Q: The target is a PqqD family protein from Paraglaciecola: MQLVLKEGLLIQKVVDELVILEPQSGDYFTLNNMGALMLEKLQAGQSHQQIATHISAEYAVDTAVVEQDLNALLTQLAQVGLAK

The starting nanobody, numbered sequentially along its chain, is: DVQLVESGGGLVQPGGSLRLSCAASGFTSSIAFMGWFRQAPGKEREFIGGIIYKIGEAYYAVSVKGRFTISRDNSKNTLYLQMNSLRPEDTAVYYCAAVARSLRSYLGTVRYWGQGTLVTVSS

Predicted complex (target, then binder):
């Protein structure tokens, strides 16, 4: 499953967070440190399994929990129109 | 209660300048972004530009770049729009918008709007 972000977004990392501005609508969004990390790995082409394994090992969180968080992030991005 | 109050609208001649202000109050969480929008009669609302508060840089729509300047006064929680070289097509109701940082873990969007202030550019 591959993330496809809407074109024309202004995306900038600020410390551990990611800010996303859609200039056409003026919609503004933030991703916290975990959401930003997951998005970066998705855009780098990593699979859900690769991301879950890495985050689970580094943050001592069950892989099933990370998979749920990944799906929630993708759902939220689609619901607000940032991703296809 | 959250409030955004625009001021500074009015009638101005083509080529003139006008400065709009937006005073923000009542936010219980930090403001993450403030921006300006406008809506001309019979047209959709248009994003003009804004400031991402953690970065402090202004971002502008192509339609106004070079003529409009956005700035802020952090001590008063006020956003400004300096409009220069005004044209009849800049006639619109100008709205301030602010986005408060959400407590949700991934994606935060709680947006507030002001009442609008009318700018008329007419000879």
């Amino acid at each position: 499953m591959q993330l496809v972000l809407k074109e024309g977004l202004l995306i900038q990392k600020v410390v551990d967070e990611l800010v996303i501005l859609e200039p056409q609508s003026g919609d503004y969004f933030t991703l916290n440190n975990m959401g930003a990390l997951m998005l970066e790995k998705l855009q780098a082409g990593q699979s859900h399994q690769q991301i879950a394994t890495h985050i689970s090992a580094e943050y001592a969180v069950d892989t099933a929990v990370v998979e749920q968080d990944l799906n929630a992030l993708l759902t939220q991005l689609a619901q607000v129109g940032l991703a296809k | 209660d959250v409030q955004l109050v625009e001021s500074g609208g009015g009638l101005v001649q083509p080529g003139g300048s006008l400065r709009l202000s937006c005073a923000a109050s009542g936010f219980t969480s930090s403001i993450a972004f403030m921006g300006w929008f406008r809506q001309a009669p019979g047209k959709e609302r248009e994003f003009i530009g804004g400031i991402i508060y953690k970065i402090g840089e202004a971002y502008y729509a192509v339609s106004v770049k070079g003529r409009f300047t956005i700035s802020r006064d952090n001590s008063k929680n006020t956003l400004y729009l300096q409009m220069n070289s005004l044209r009849p097509e800049d006639t619109a109701v100008y709205y301030c918008a602010a986005v408060a940082r959400s407590l949700r873990s991934y994606l935060g969007t709680v947006r507030y709007w002001g009442q609008g202030t009318l700018v008329t550019v007419s000879s």

A: All structures and binding effects here are computed predictions, not experimental findings.

Q: Would isoleucine in place of Val99, in the binder's CDR3, tighten or loosen the grip on the target?

A: Neither, likely: predicted binding is about the same. Neither version has a reliable pose from which to read contacts, and the starting design stays.

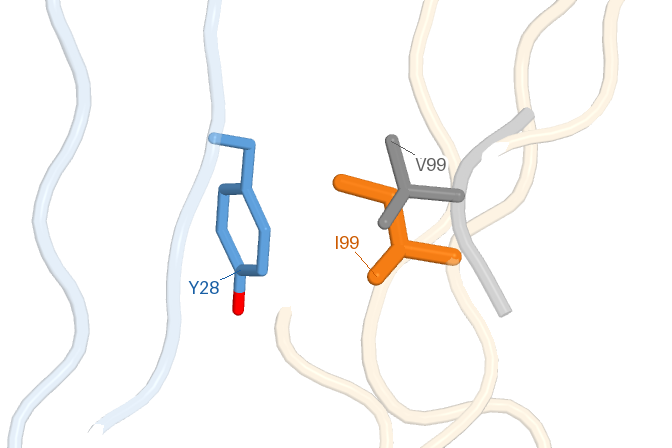
Isoleucine (orange) in place of Val99 (gray), with target Tyr28 (blue). Throughout, dashed lines are the polar contacts of just the one model drawn; some don't hold up in repeat predictions, and the text doesn't count them.

Q: True or false: isoleucine in place of Ala32 and alanine in place of Phe33 in CDR1, with lysine in place of Tyr106 and serine in place of Gly108 in CDR3, strengthen binding.

A: False; predicted binding gets weaker. This mutant also lacks a dependable pose, so contacts cannot explain why.

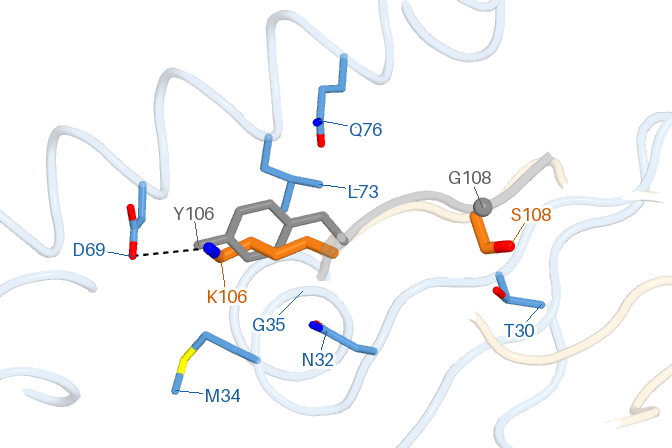
Lysine and serine in place of Tyr106 and Gly108, with target Thr30, Asn32 and Asp69.

Q: Take histidine in place of Ile52 in CDR2, with arginine, histidine and aspartate in place of CDR3's Ser105, Tyr106 and Leu107. Does that weaken or strengthen binding?

A: It weakens predicted binding. The placement remains uncertain, and no single replacement can be blamed.

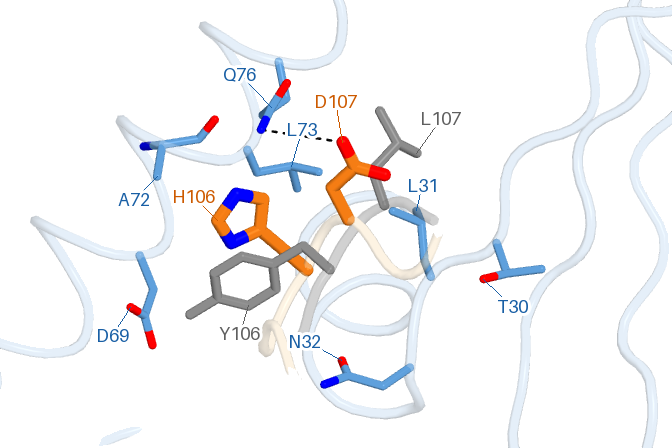
Histidine and aspartate in place of Tyr106 and Leu107, with target Leu31, Asp69 and Leu73.

Q: Characterise the effect of aspartate in place of Glu57 in CDR2, with glycine, methionine and serine in place of Ser105, Tyr106 and Gly108.

A: Favourable: predicted binding improves, making this the best design so far. A credible pose appears, with binder Gly105 and Met106 hydrogen-bonding through their backbones to target Asn32, and binder Ser108 pairing backbones with target Thr30. Met106 also rests against target Asn32, Gly35, Asp69 and Leu73, while binder Asp57 makes no lasting contact. Flexible, nonpolar methionine may suit this largely helical patch, but the replacements share the credit.

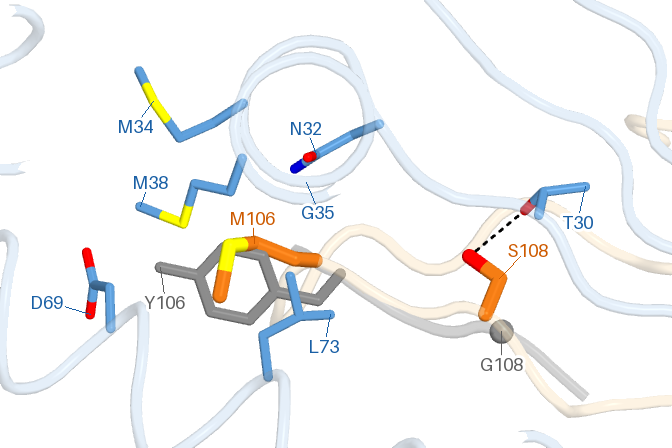
Methionine and serine in place of Tyr106 and Gly108, with target Thr30, Asn32 and Leu73.

Q: Binder Phe33 now lies against target Tyr28, and CDR3's Arg101 forms a salt bridge with target Glu17. Does methionine in place of Phe33, with lysine in place of Arg101, compromise recognition?

A: Yes, modelled recognition is compromised, and the pose becomes unreliable. Losing either the aromatic ring or arginine's broad charged group could be responsible.

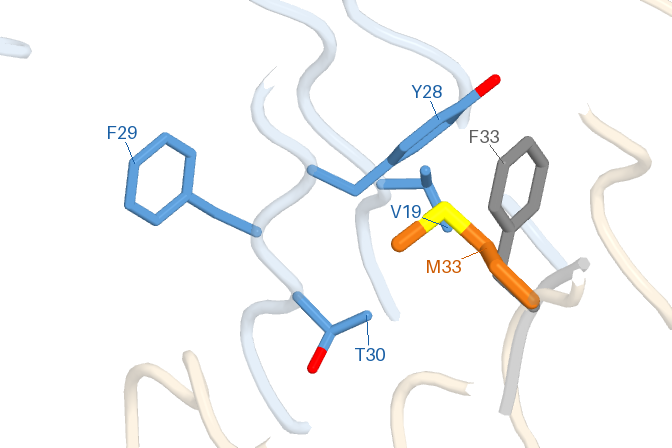
Methionine in place of Phe33, with target Val19 and Tyr28.

Q: Binder Ala32 has no consistent contact, and Val99 touches target Tyr28. Would glycine in place of Ala32 and tyrosine in place of Val99 tighten or loosen the grip?

A: Tighten it greatly, the predictions say, and both join the best design so far. Tyr99 lies against target Asp27 and Tyr28 and hydrogen-bonds to Gly26's backbone, while binder Gly32 just grazes target Tyr28. Binder Thr109 gains a hydrogen bond to that tyrosine's backbone, though binder Leu107 and Arg111 lose their packing against target Val80 and Asp27, respectively. Tyr99's reach and hydroxyl plausibly help, and glycine may contribute too.

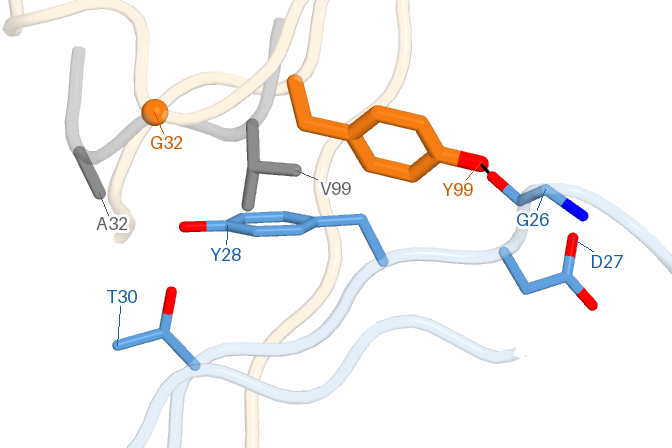
Tyrosine and glycine in place of Val99 and Ala32, with target Gly26, Asp27 and Tyr28.

Q: True or false: tyrosine in place of Gly32, which only brushes target Tyr28, strengthens binding.

A: False; predicted binding gets much weaker. Tyr32 touches target Tyr28 and Thr30 and makes a backbone hydrogen bond to Tyr28, but binder Tyr99 stops packing against target Asp27. The added ring may crowd this spot, where the binder already has bulky Phe33.

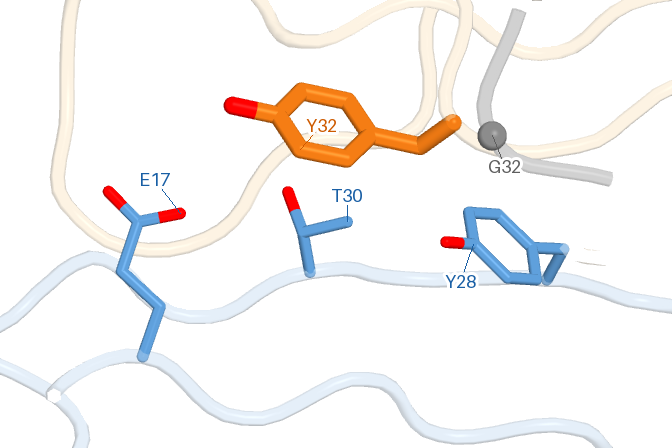
Tyrosine in place of Gly32, with target Glu17, Tyr28 and Thr30.

Q: Does tryptophan in place of Phe33, which sits against target Leu21 and Tyr28, weaken or strengthen binding?

A: It weakens computed binding. Tryptophan keeps both partners, binder Ile55 reaches target Val14, and binder Tyr99 gains a hydrogen bond to target Asp27. These contacts do not explain the decline.

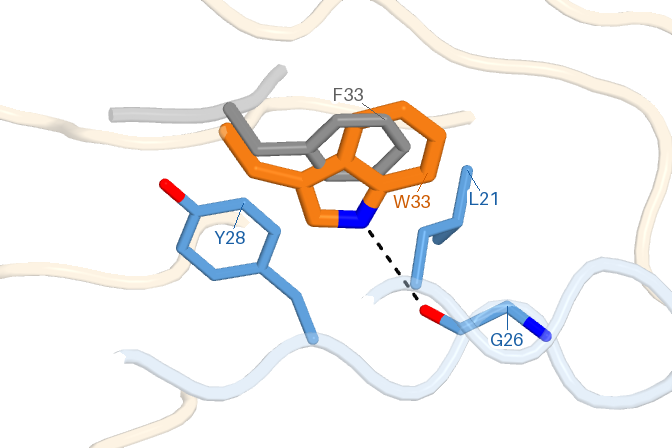
Tryptophan in place of Phe33, with target Leu21, Gly26 and Tyr28.

Q: Binder Met106 nestles among target Asn32, Gly35, Met38, Asp69 and Leu73. Characterise the effect of leucine in place of Met106, with alanine in place of Phe33.

A: Unfavourable: predicted binding suffers badly. Ala33 keeps target Tyr28 but loses Leu21. Leu106 retains the backbone bond but trades packing against target Asn32 and Met38 for Met34. Either a gap left by the ring or leucine's branched shape could be at fault.

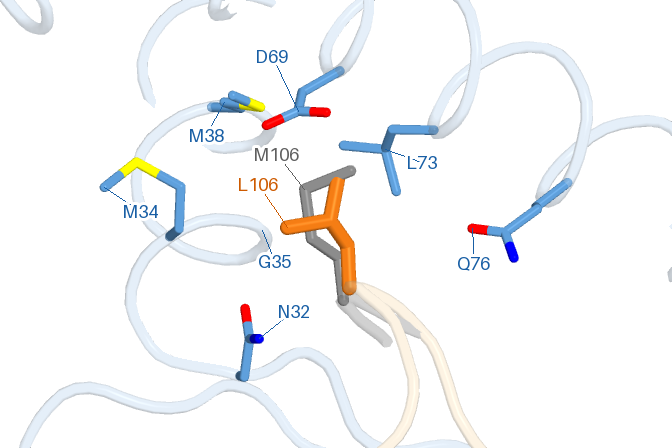
Leucine in place of Met106, with target Asn32, Met34 and Met38.

Q: CDR2's Lys54 touches target Val14. Does glycine in place of Lys54, with tyrosine in place of Met106, compromise recognition?

A: Yes, recognition is predicted to suffer. Gly54 hardly reaches target Val14, and Tyr106 hydrogen-bonds to target Asp69 but loses Leu73. Binder Ile55 and Tyr59 pick up target Val14 and Pro23, respectively, which perhaps fails to repay the nonpolar contact lost at the replaced positions.

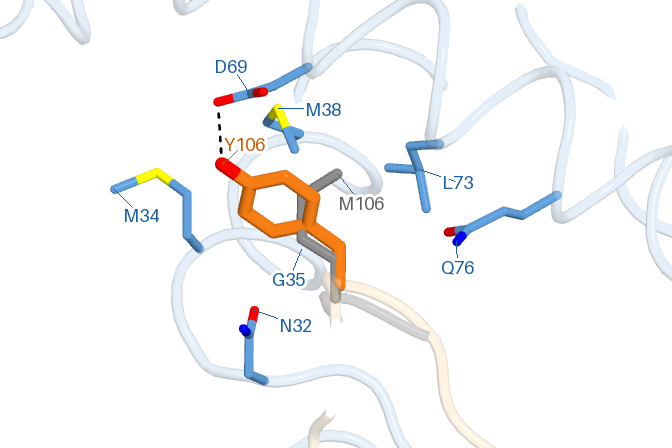
Tyrosine in place of Met106, with target Met38, Asp69 and Leu73.

Q: Binder Leu107 contacts target Phe29, Leu31, Gln76, Leu77 and Leu82, and binder Ser108 pairs backbones with target Thr30. Would lysine in place of Leu107 and methionine in place of Ser108 tighten or loosen the grip?

A: Loosen it sharply in the model, leaving no trustworthy pose. Burying a charge in that mostly hydrophobic pocket is probably costly, though methionine's bulk may also disturb the backbone pairing.

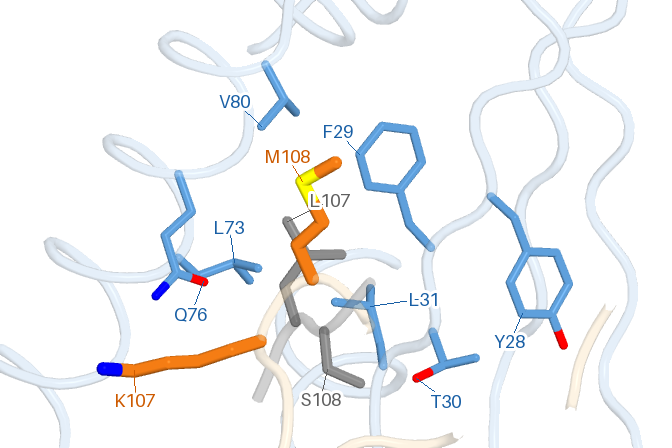
Lysine and methionine in place of Leu107 and Ser108, with target Phe29, Thr30 and Leu31.

Q: Binder Tyr99 engages target Gly26, Asp27 and Tyr28. True or false: lysine in place of Tyr99 strengthens binding.

A: False; predicted binding gets far weaker, and the binder cannot be placed with confidence. Even with acidic Asp27 on the target, a positive charge apparently cannot substitute for the ring and hydroxyl.

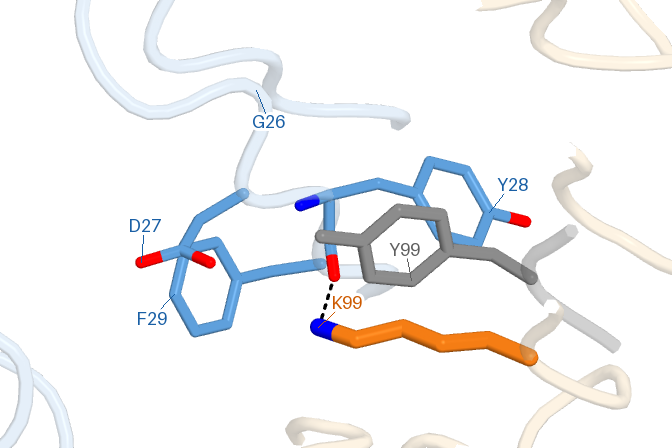
Lysine in place of Tyr99, with target Gly26, Asp27 and Tyr28.

Q: Binder Ile52 leans on target Val19 and Tyr28. Does threonine in place of Ile52, with alanine in place of Ser108, weaken or strengthen binding?

A: It weakens modelled binding greatly. Thr52 loses target Val19 and scarcely meets Tyr28. Ala108 keeps its backbone bond to target Thr30, which binder Arg101 now touches too. Lost hydrophobic contact at position 52 is a plausible cause, but the replacements are not separated.

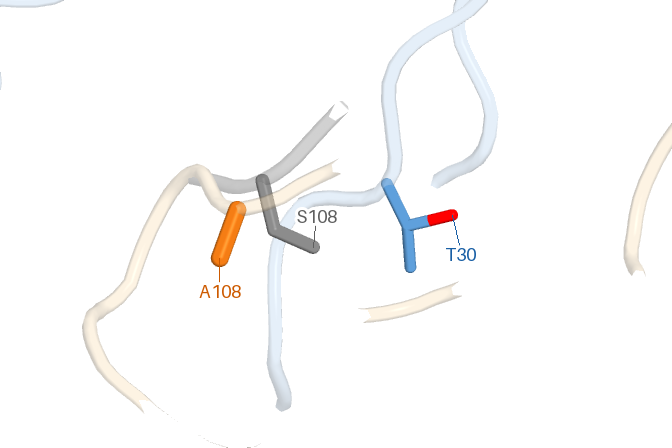
Alanine in place of Ser108, with target Thr30.

Q: CDR3's Thr109 hydrogen-bonds to target Tyr28's backbone and touches Phe29. Characterise the effect of serine in place of Thr109.

A: Favourable: predicted binding improves, and this mutant becomes the best design so far. Serine makes the same contacts without threonine's methyl group, so they leave the gain unexplained.

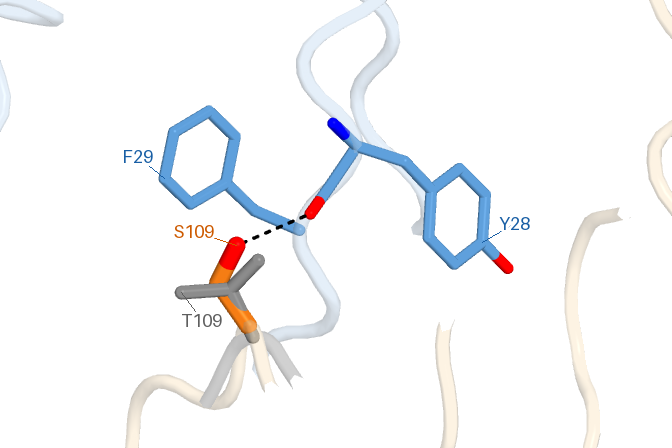
Serine in place of Thr109, with target Tyr28 and Phe29.

Q: Binder Tyr99 now also hydrogen-bonds to target Asp27. Does glycine in place of Tyr99 compromise recognition?

A: Yes, predicted recognition is severely compromised. Glycine only skims target Tyr28, the bonds to Gly26 and Asp27 vanish, and binder Met106 loses a contact with target Met34. This suggests the tyrosine side chain anchors the loop.

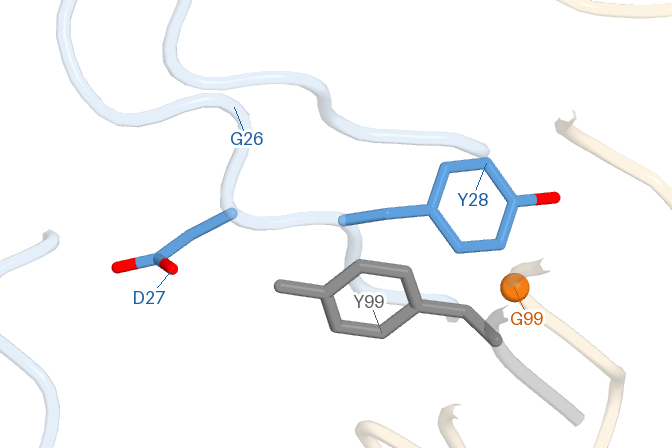
Glycine in place of Tyr99, with target Gly26, Asp27 and Tyr28.

Q: Would histidine in place of that same Tyr99, with phenylalanine in place of Lys54 beside target Val14, tighten or loosen the grip?

A: Loosen it, by prediction. Phe54 still touches target Val14, but His99 keeps only target Tyr28, and binder Met106 again loses target Met34. Histidine may be too short to make tyrosine's hydrogen bonds, although phenylalanine could share the blame.

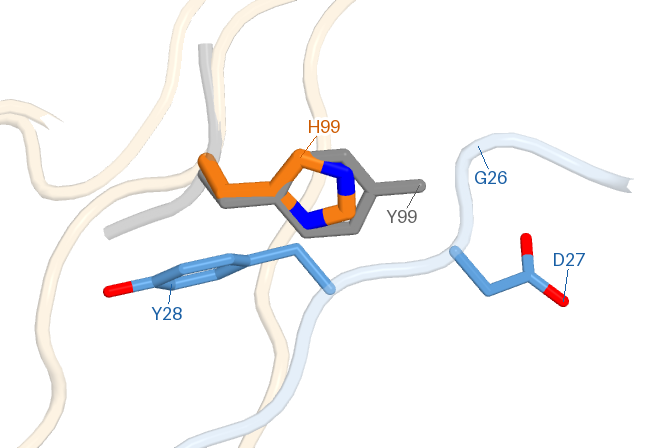
Histidine in place of Tyr99, with target Gly26, Asp27 and Tyr28.

Q: Binder Gly32 still grazes target Tyr28, and binder Phe33 contacts target Leu21 and Tyr28. True or false: tyrosine in place of Gly32, with alanine in place of Phe33, strengthens binding.

A: True, predicted binding improves, and both are kept. Tyr32 lies along target Val19, Tyr28, Phe29 and Thr30, hydrogen-bonding to the backbone from Tyr28 to Thr30, while Ala33 retains target Tyr28. Binder framework residue Phe47 gains target Leu21 and Tyr28, and binder Ile52 gains target Gln12, though binder Ser109 loses its hydrogen bond.

Both replacements appear in earlier mutants that fare far worse. Together, alanine probably makes room for tyrosine, although this design also differs from those at position 109.

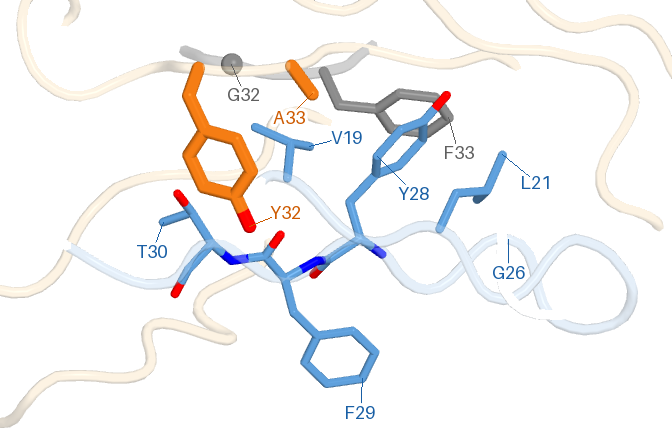
Tyrosine and alanine in place of Gly32 and Phe33, with target Val19, Leu21, Tyr28, Phe29 and Thr30.

Q: Which design is best overall?

A: That last mutant, predicted to bind far better than the start, and with a confidently modelled interface. It carries forward Tyr32, Ala33, Asp57, Tyr99, Gly105, Met106, Ser108 and Ser109.

Its sequence is: DVQLVESGGGLVQPGGSLRLSCAASGFTSSIYAMGWFRQAPGKEREFIGGIIYKIGDAYYAVSVKGRFTISRDNSKNTLYLQMNSLRPEDTAVYYCAAYARSLRGMLSSVRYWGQGTLVTVSS

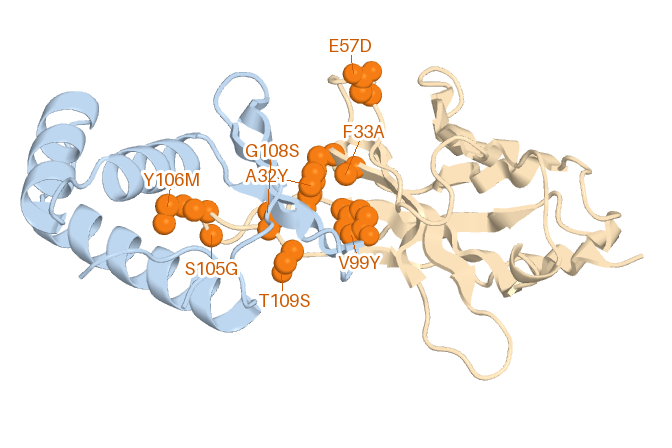
The final complex, with the target pale blue, the binder pale orange and side chains that differ from the start as orange spheres.

Q: What does this target want from a binder?

A: The predictions favour covering the target strand from Gly26 to Thr30 and hydrogen-bonding to its backbone. On the binder, that means tyrosine at 99, tyrosine at 32 paired with a small residue at 33, backbone pairing at 108, and serine rather than threonine at 109.

They also favour nonpolar binder side chains nearby: flexible Met106 against the target's helices, Leu107 in the pocket by target Leu31 and Leu77, and Ile52 over target Val19. Binder Arg101 and Arg111 add salt bridges to target Glu17 and Asp27. These preferences rest on contacts and combined replacements, so they are less certain.

The predictions argue against giving up the binder's Tyr99, placing large rings at both 32 and 33, or using tryptophan at 33. More tentatively, they disfavour a charge at 107 or a polar residue at 52.